Student: A phenylalanine on the target sits among several nanobody side chains in the starting model. The target is a reverse transcriptase zinc-binding domain-containing protein from Mycena.

Its sequence is: MPSSKFRKLTSSLPRKHSSLLFQLRSQHAPLAKHLFRLKKAPSPICQCCGLHEETVAHFLHFCPAHTHARRILRATNRLAAHTKHLLTDASILPDFFIFIQRSGRFHAVYGDFRELERPEEK

The starting nanobody, numbered sequentially rather than by an antibody scheme, is: QVQLVESGGGLVQAGGSLRLSCAASGSTFSISFVGWYRQAPGKERELVAAINLGGGKTYYADSVKGRFTISRDNAKNTVYLQMNSLKPEDTAVYYCAAEDGEEDDVYWGQGTQVTVSS

The predicted pose of the binder on its target:
């Protein structure tokens, strides 16, 4: 069950944004390891790079196929970007979904992710 | 908790070699993937080499292929990055990062400076 903090974090987000965010936080996102467990993919290995099982951590931090898309996240300059921080910080969410859109990884399931309004002027 | 400690950085002339070490210590963990990243001043952190500890598959960025080699010593819980034919463009802080398959998160080392003079 999502926490009350999660519901507040996502209350102003479009449905597809909040749905994907919930799936990523719960390890139920349509990535190869999860889909393999559901018998909906033939392999748990990331098909973008072939190096490792496609977990949420692999997608967010390691997969070299997403290096270009991930550049927007480096603008936060957070070197200790744990998976939980990336998925819980309201100030990051606009850039996070730009990363998601640029990665293309969830387009087949969700289509395009529109840019979010930033919570404050920068 | 897992702690990662990098060592082996330093100053080296172009054409030289260095060997970086990433030693893992701490509580029991199921580290499954280790990557070496680098970050030059004013640039984004980039993955330069990685190793899957389960199957031994490796990755190298195009800029380091043929010059860098990643390897592991499971007895010492240590991953190495052998850097040969170093260029001034390789100057950066080098970080190791490890994925914990149980926690679905990453651990980062503090970094080690590599400086390649011309």
């Amino acid at each position: 069950m999502p926490s009350s903090k999660f519901r507040k974090l996502t209350s102003s987000l479009p449905r597809k944004h909040s749905s994907l965010l919930f799936q990523l936080r719960s390890q139920h996102a349509p990535l190869a390891k999860h889909l393999f467990r559901l018998k909906k993919a033939p392999s748990p290995i990331c098909q973008c790079c072939g190096l490792h099982e496609e977990t949420v951590a692999h997608f967010l931090h390691f997969c070299p196929a997403h290096t270009h898309a991930r550049r927007i996240l480096r603008a936060t300059n957070r070197l200790a970007a744990h998976t939980k921080h990336l998925l819980t910080d309201a100030s990051i969410l606009p850039d996070f979904f730009i990363f998601i859109q640029r990665s293309g990884r969830f387009h087949a399931v969700y289509g395009d992710f529109r840019e979010l309004e930033r919570p404050e002027e920068k | 908790q897992v702690q990662l400690v990098e060592s082996g950085g330093g100053l080296v002339q172009a054409g030289g070699s260095l060997r970086l070490s990433c030693a893992a210590s701490g509580s029991t963990f199921s580290i499954s993937f280790v990557g070496w990243y680098r970050q030059a001043p004013g640039k984004e952190r980039e993955l330069v080499a990685a190793i899957n500890l389960g199957g031994g598959k490796t990755y190298y960025a195009d800029s380091v292929k043929g010059r860098f080699t990643i390897s592991r010593d499971n007895a010492k819980n240590t991953v190495y990055l052998q850097m040969n034919s170093l260029k001034p463009e390789d100057t950066a802080v080098y970080y190791c990062a490890a994925e914990d398959g149980e926690e679905d998160d990453v651990y980062w080392g503090q970094g080690t400076q590599v400086t390649v003079s011309s």

Tutor: That is the target's Phe62, in a helix beside His61. Every structure and outcome here is a computed prediction, with no laboratory measurement behind it. Mutated residues always belong to the nanobody, and the partners they touch belong to the target. Each variant is compared with the template, the best design so far.

Student: Ser32 in CDR1 hydrogen-bonds to His52, and Ala97 in CDR3 rests against Phe62. With S32T and A97R, is the predicted grip firmer?

Tutor: No, far weaker, and the model finds no reliable placement. Arginine may put a charge where the ring prefers a nonpolar neighbor, though threonine could share the blame.

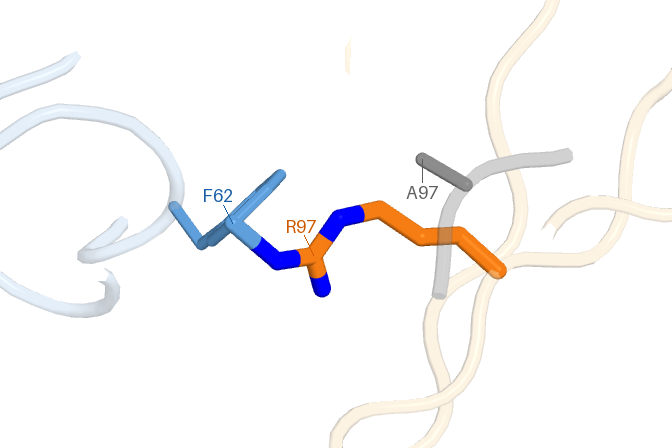
A97R beside the target's Phe62, with the old side chain gray, the new one orange and target residues blue. These views use one predicted model apiece and draw its polar contacts as dashes; the discussion ignores those that don't recur across predictions.

Student: In CDR3, Glu99 hydrogen-bonds to Thr55 and lies against Ala57 and Phe62, while Asp104 bonds to Gln27. Does modelled binding go up, down or stay flat with E99V and D104A?

Tutor: Sharply down, with no trustworthy pose. Neither new side chain can hydrogen-bond, which may suit this polar patch poorly.

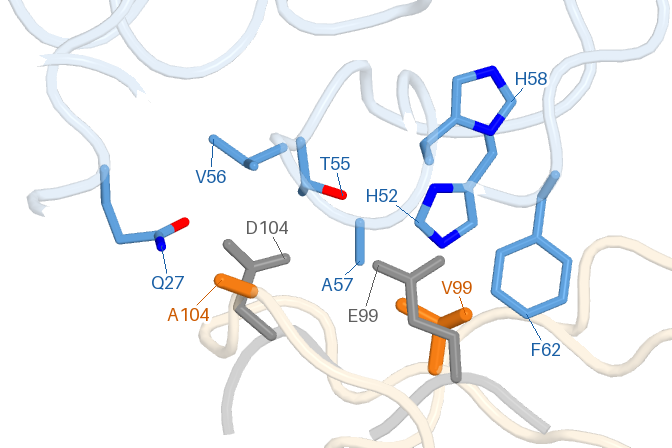
E99V and D104A with the target's Gln27, Thr55, Ala57 and Phe62.

Student: Ala97 contacts Phe62, and Ala98 only grazes it. Does A97L with A98L gain or lose predicted affinity?

Tutor: It loses affinity, and its position is uncertain. Leucine generally suits aromatic rings, so shape or disturbance at the base of CDR3 is a likelier cause than chemistry.

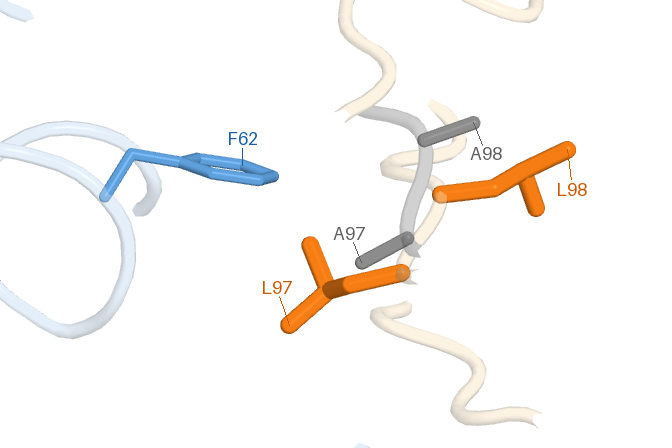
A97L and A98L near the target's Phe62.

Student: In CDR2, Lys57 bonds to the Gly50 backbone, and Tyr59 covers Leu51 and Pro64. Is expected binding worse or better with K57R and Y59R?

Tutor: Worse, without a dependable pose. Position 57 keeps its charge, so I suspect the loss of tyrosine's flat ring from two nonpolar partners.

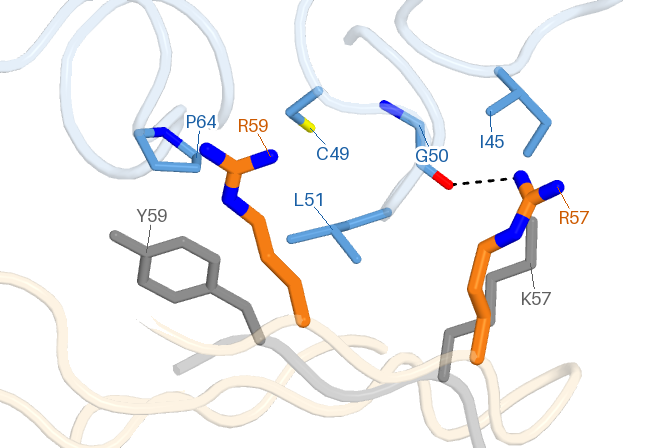
K57R and Y59R with the target's Gly50, Leu51 and Pro64.

Student: Phe33 in CDR1 leans on His52 and Phe62, and Asn52 in CDR2 bonds to the Leu51 backbone. Would F33W and N52R hold more firmly in the model?

Tutor: No, less firmly, and no clear arrangement emerges. Both replacements are larger and might crowd the target's Leu51 loop.

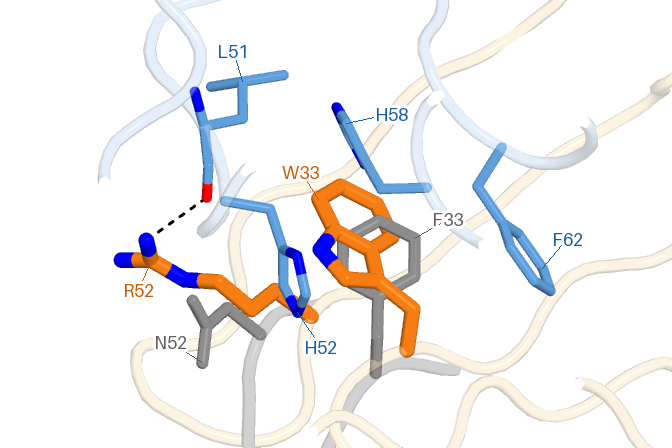
F33W and N52R with the target's Leu51, His52 and Phe62.

Student: Ser32 bonds to His52, and Asp105 in CDR3 bonds to Thr83. Which way do S32Y and D105I move predicted binding?

Tutor: Far down, leaving no credible pose. Each trades a small polar group for bulk, which could obstruct either edge of the site.

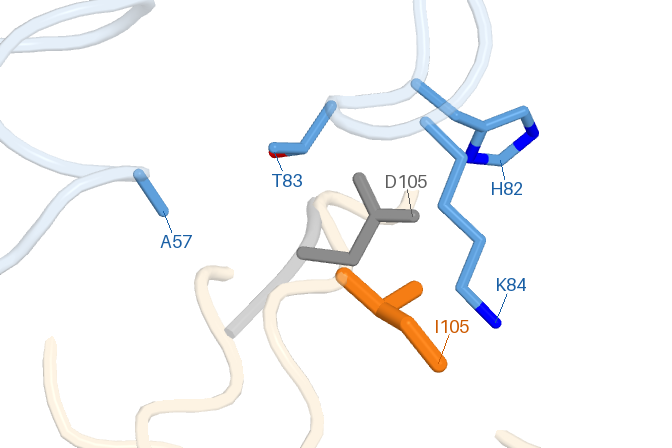
D105I near the target's His82 and Thr83, with the variant superimposed on the template's pose.

Student: Take Glu99, against Thr55, Ala57 and Phe62, and Asp104, against Gln27. Do E99F and D104V gain or lose computed affinity?

Tutor: They lose a great deal, and the model cannot settle the complex. Small and large nonpolar replacements now fare alike, suggesting that at least one position needs polarity.

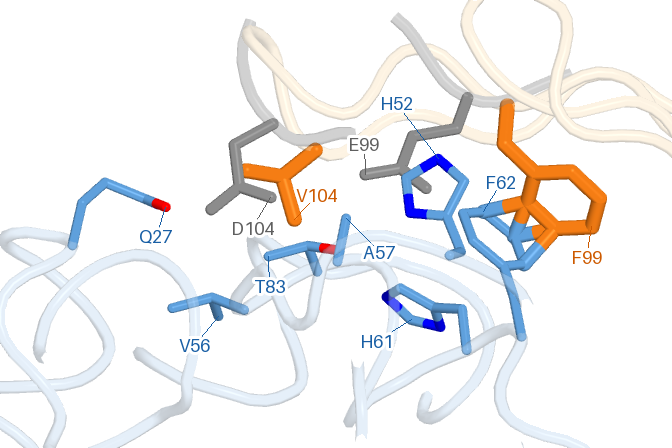
E99F and D104V with the target's Gln27, Ala57, His61 and Phe62.

Student: Asp105 bonds to Thr83, and its neighbor Val106 sits against His61 and Phe62. Is predicted binding worse or better with D105Y and V106T?

Tutor: Much worse, with no convincing placement. Tyrosine may be too large, or threonine's hydroxyl may spoil a nonpolar contact.

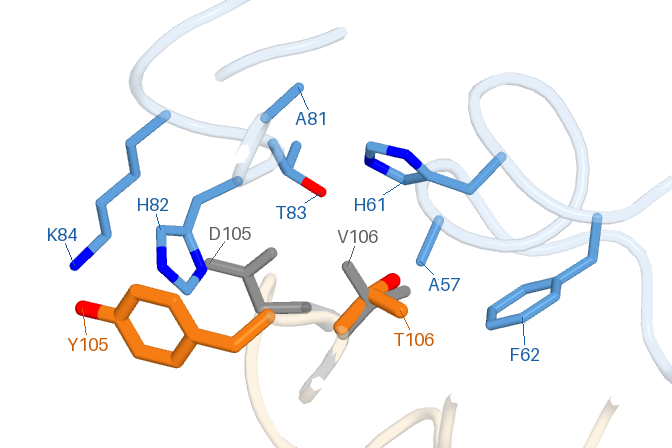
D105Y and V106T near the target's His61, Phe62 and Thr83, overlaid on the template's pose.

Student: Tyr59 covers Leu51 and Pro64, and Asp104 meets Gln27. Would Y59I and D104Y tighten the modelled hold?

Tutor: No, it is far looser, and the pose is unreliable. Losing the ring at one position or the acid at the other could explain it.

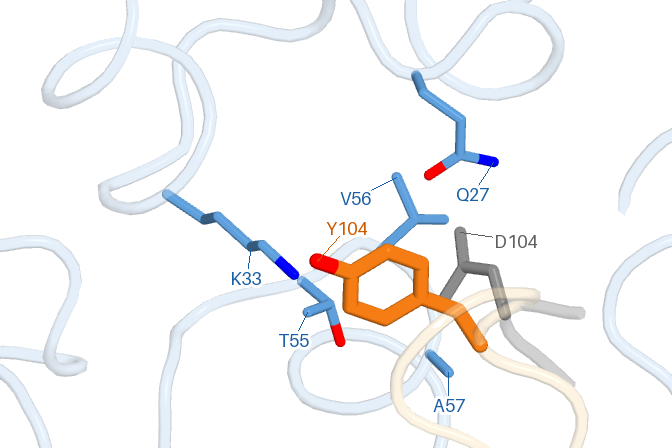
D104Y near the target's Gln27, Thr55, Val56 and Ala57, superimposed on the template's pose.

Student: What about S32E and Y59A, replacing the partner of His52 and the ring over Leu51 and Pro64? Is the prediction up, down or flat?

Tutor: Down, again without a secure pose. Alanine cannot cover what tyrosine does, although glutamate might also fit poorly.

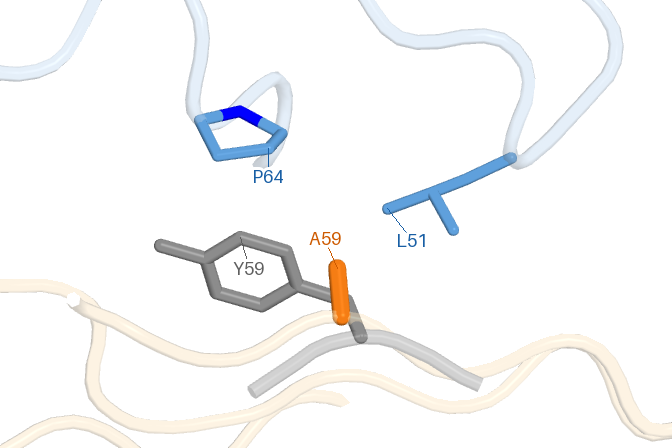
Y59A with the target's Leu51 and Pro64.

Student: Return to Asp105 at Thr83 and Val106 at His61 and Phe62. Do D105W and V106L gain or lose expected affinity?

Tutor: They lose it, and the placement is doubtful. Both add bulk, but this pair alone cannot show which matters.

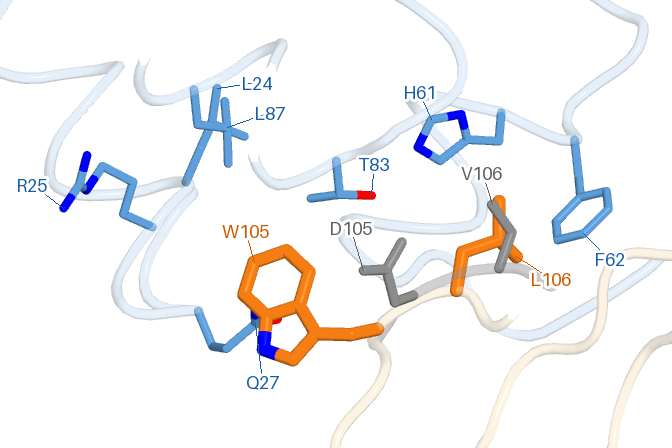
D105W and V106L with the target's His61, Phe62 and Thr83.

Student: Now pair V106L, at those same two rings, with D104E, where aspartate bonds to Gln27. Is predicted binding worse or better?

Tutor: Neither; it is about the same, so the template stays. Leu106 still contacts His61 and Phe62, which casts suspicion on tryptophan in the previous variant. Glu104 has no stable partner, and the nanobody's Glu44 leaves the target's Arg74. The Gln27 bond thus seems dispensable here, perhaps because the negative charge remains.

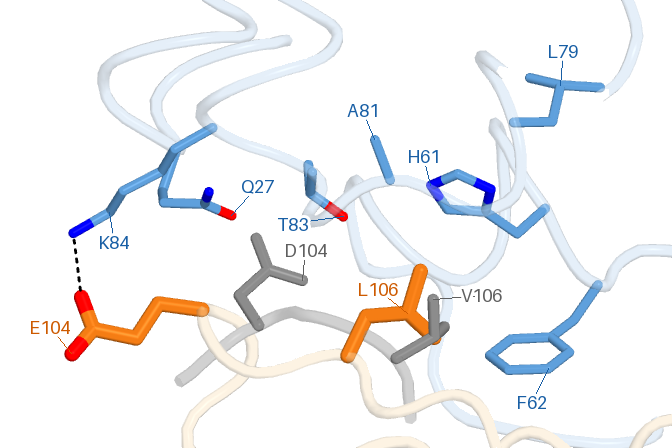
D104E and V106L with the target's Gln27, His61 and Phe62.

Student: Ala97 touches Phe62, while Glu102 in CDR3 has no lasting partner. Would A97I and E102Y hold more firmly in the prediction?

Tutor: Yes, far more firmly, and this becomes the template. Ile97 lies against Phe62, while Tyr102 stays unengaged. The nanobody's Phe33 gains contact with Leu51, and its Tyr37 stops resting on Phe62. Isoleucine's branched shape plausibly fits the ring well, though leucine's earlier result warns that not every nonpolar change does. Tyr102 could also help indirectly.

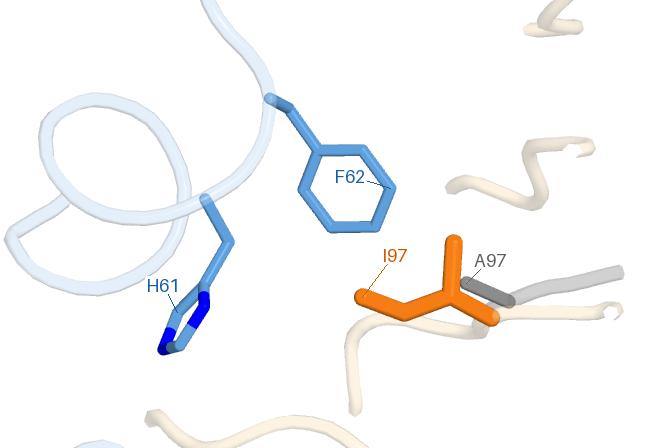
A97I beside the target's His61 and Phe62.

Student: In this template, Phe33 spans Leu51, His52 and Phe62, and Ile97 meets Phe62. Do F33I and I97K send modelled binding up, down or nowhere?

Tutor: Steeply down, with no believable pose. Lysine echoes the earlier arginine by bringing charge to the ring, and isoleucine at 33 may lack reach.

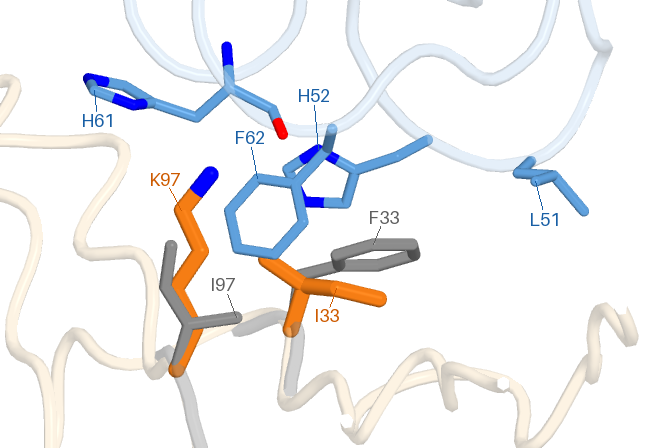
F33I and I97K near the target's Leu51, His52 and Phe62, overlaid on the template's pose.

Student: Phe33 has those three partners, and Glu99 now touches His52, Ala57 and Phe62 while bonding to Thr55. Do F33M and E99N gain or lose predicted affinity?

Tutor: They gain, and both are carried forward. Met33 keeps all three partners, so an aromatic ring is unnecessary there. Asn99 retains only Phe62, but the nanobody's Asp104 picks up hydrogen bonds to Gln27 and the backbone of Val56 and Ala57. Perhaps a shorter, neutral residue at 99 lets that acid settle in, although methionine may contribute too.

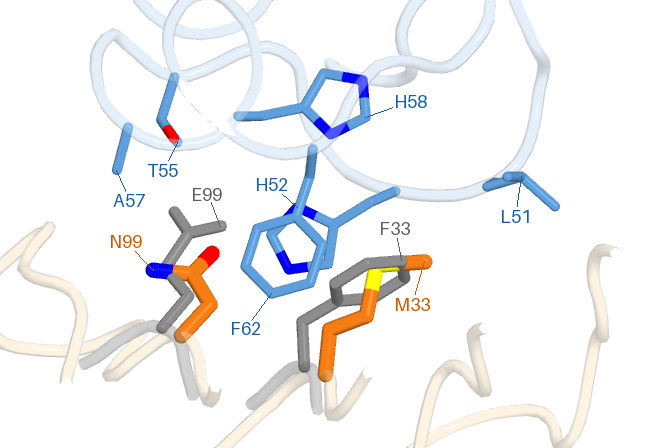
F33M and E99N with the target's Leu51, His52, Thr55, Ala57 and Phe62.

Student: Val34 in CDR1 just brushes Phe62, and Asp105 now only skims Ala57. Is computed binding worse or better with V34A and D105S?

Tutor: Better, so both join the template. Ala34 remains marginal, while Ser105 rests against His82. The nanobody's Leu47 gains Phe62, and its Val106 exchanges Phe62 for Ala57. Position 105 evidently needs no acid here, so bulk may explain the earlier losses there. The credit cannot be divided between the two mutations.

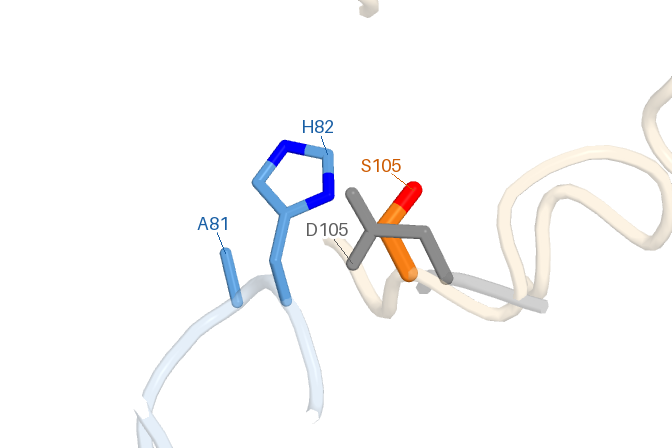
D105S with the target's Ala81 and His82.

Student: Glu103 in CDR3 hardly reaches His82. Asp104 bonds to the Gln27 and Thr55 side chains and the Val56 and Ala57 backbone. Would E103W and D104I strengthen the predicted hold?

Tutor: No, they weaken it greatly, and the pose becomes uncertain. Isoleucine's side chain can make none of those hydrogen bonds, a likely cause, though tryptophan may add to the damage.

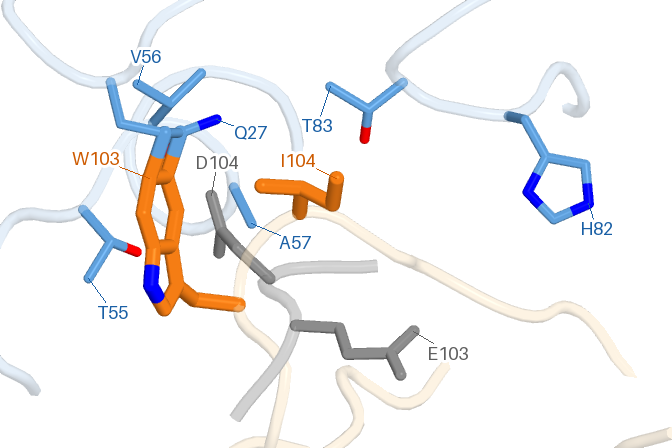
E103W and D104I with the target's Gln27, Thr55, Val56, Ala57 and His82.

Student: Which design comes out best overall?

Tutor: The template carrying F33M, V34A, A97I, E99N, E102Y and D105S. Its predicted binding is far better than the start's, and its interface is modelled with confidence.

Its sequence is: QVQLVESGGGLVQAGGSLRLSCAASGSTFSISMAGWYRQAPGKERELVAAINLGGGKTYYADSVKGRFTISRDNAKNTVYLQMNSLKPEDTAVYYCIANDGYEDSVYWGQGTQVTVSS

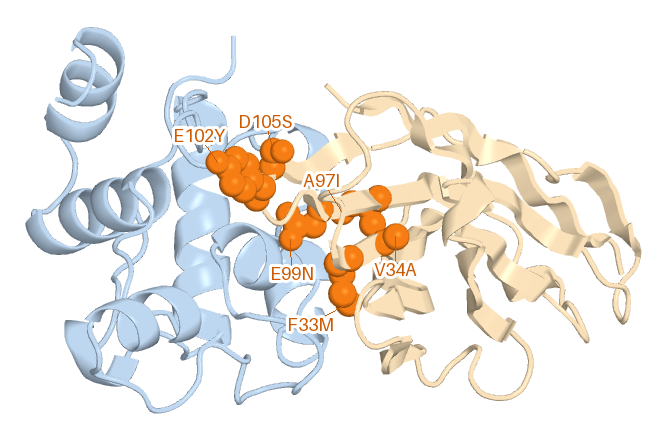
The final complex, with the target pale blue, the nanobody pale orange and side chains that differ from the start as orange spheres.

Student: What does this target want from a binder?

Tutor: The predictions favor surrounding its Phe62 with uncharged side chains: nonpolar Met33, Leu47 and Ile97, plus the compact Asn99. Nearby, the nanobody's Val106 covers Ala57 and His61, and its Tyr37 bonds to the His61 backbone. The target's loop from Gly50 to His52 takes hydrogen bonds from Ser32, Asn52 and Lys57, with Tyr59 lying over Leu51 and Pro64. The polar patch of Gln27, Thr55 and the following backbone suits an acid at nanobody position 104, and His82 suits a small residue at 105.

The predictions disfavor positive charge at 97, bulk at 105, nonpolar residues at 99 and 104, and losing the ring at 59. Every variant changes two residues, so these preferences remain inferences.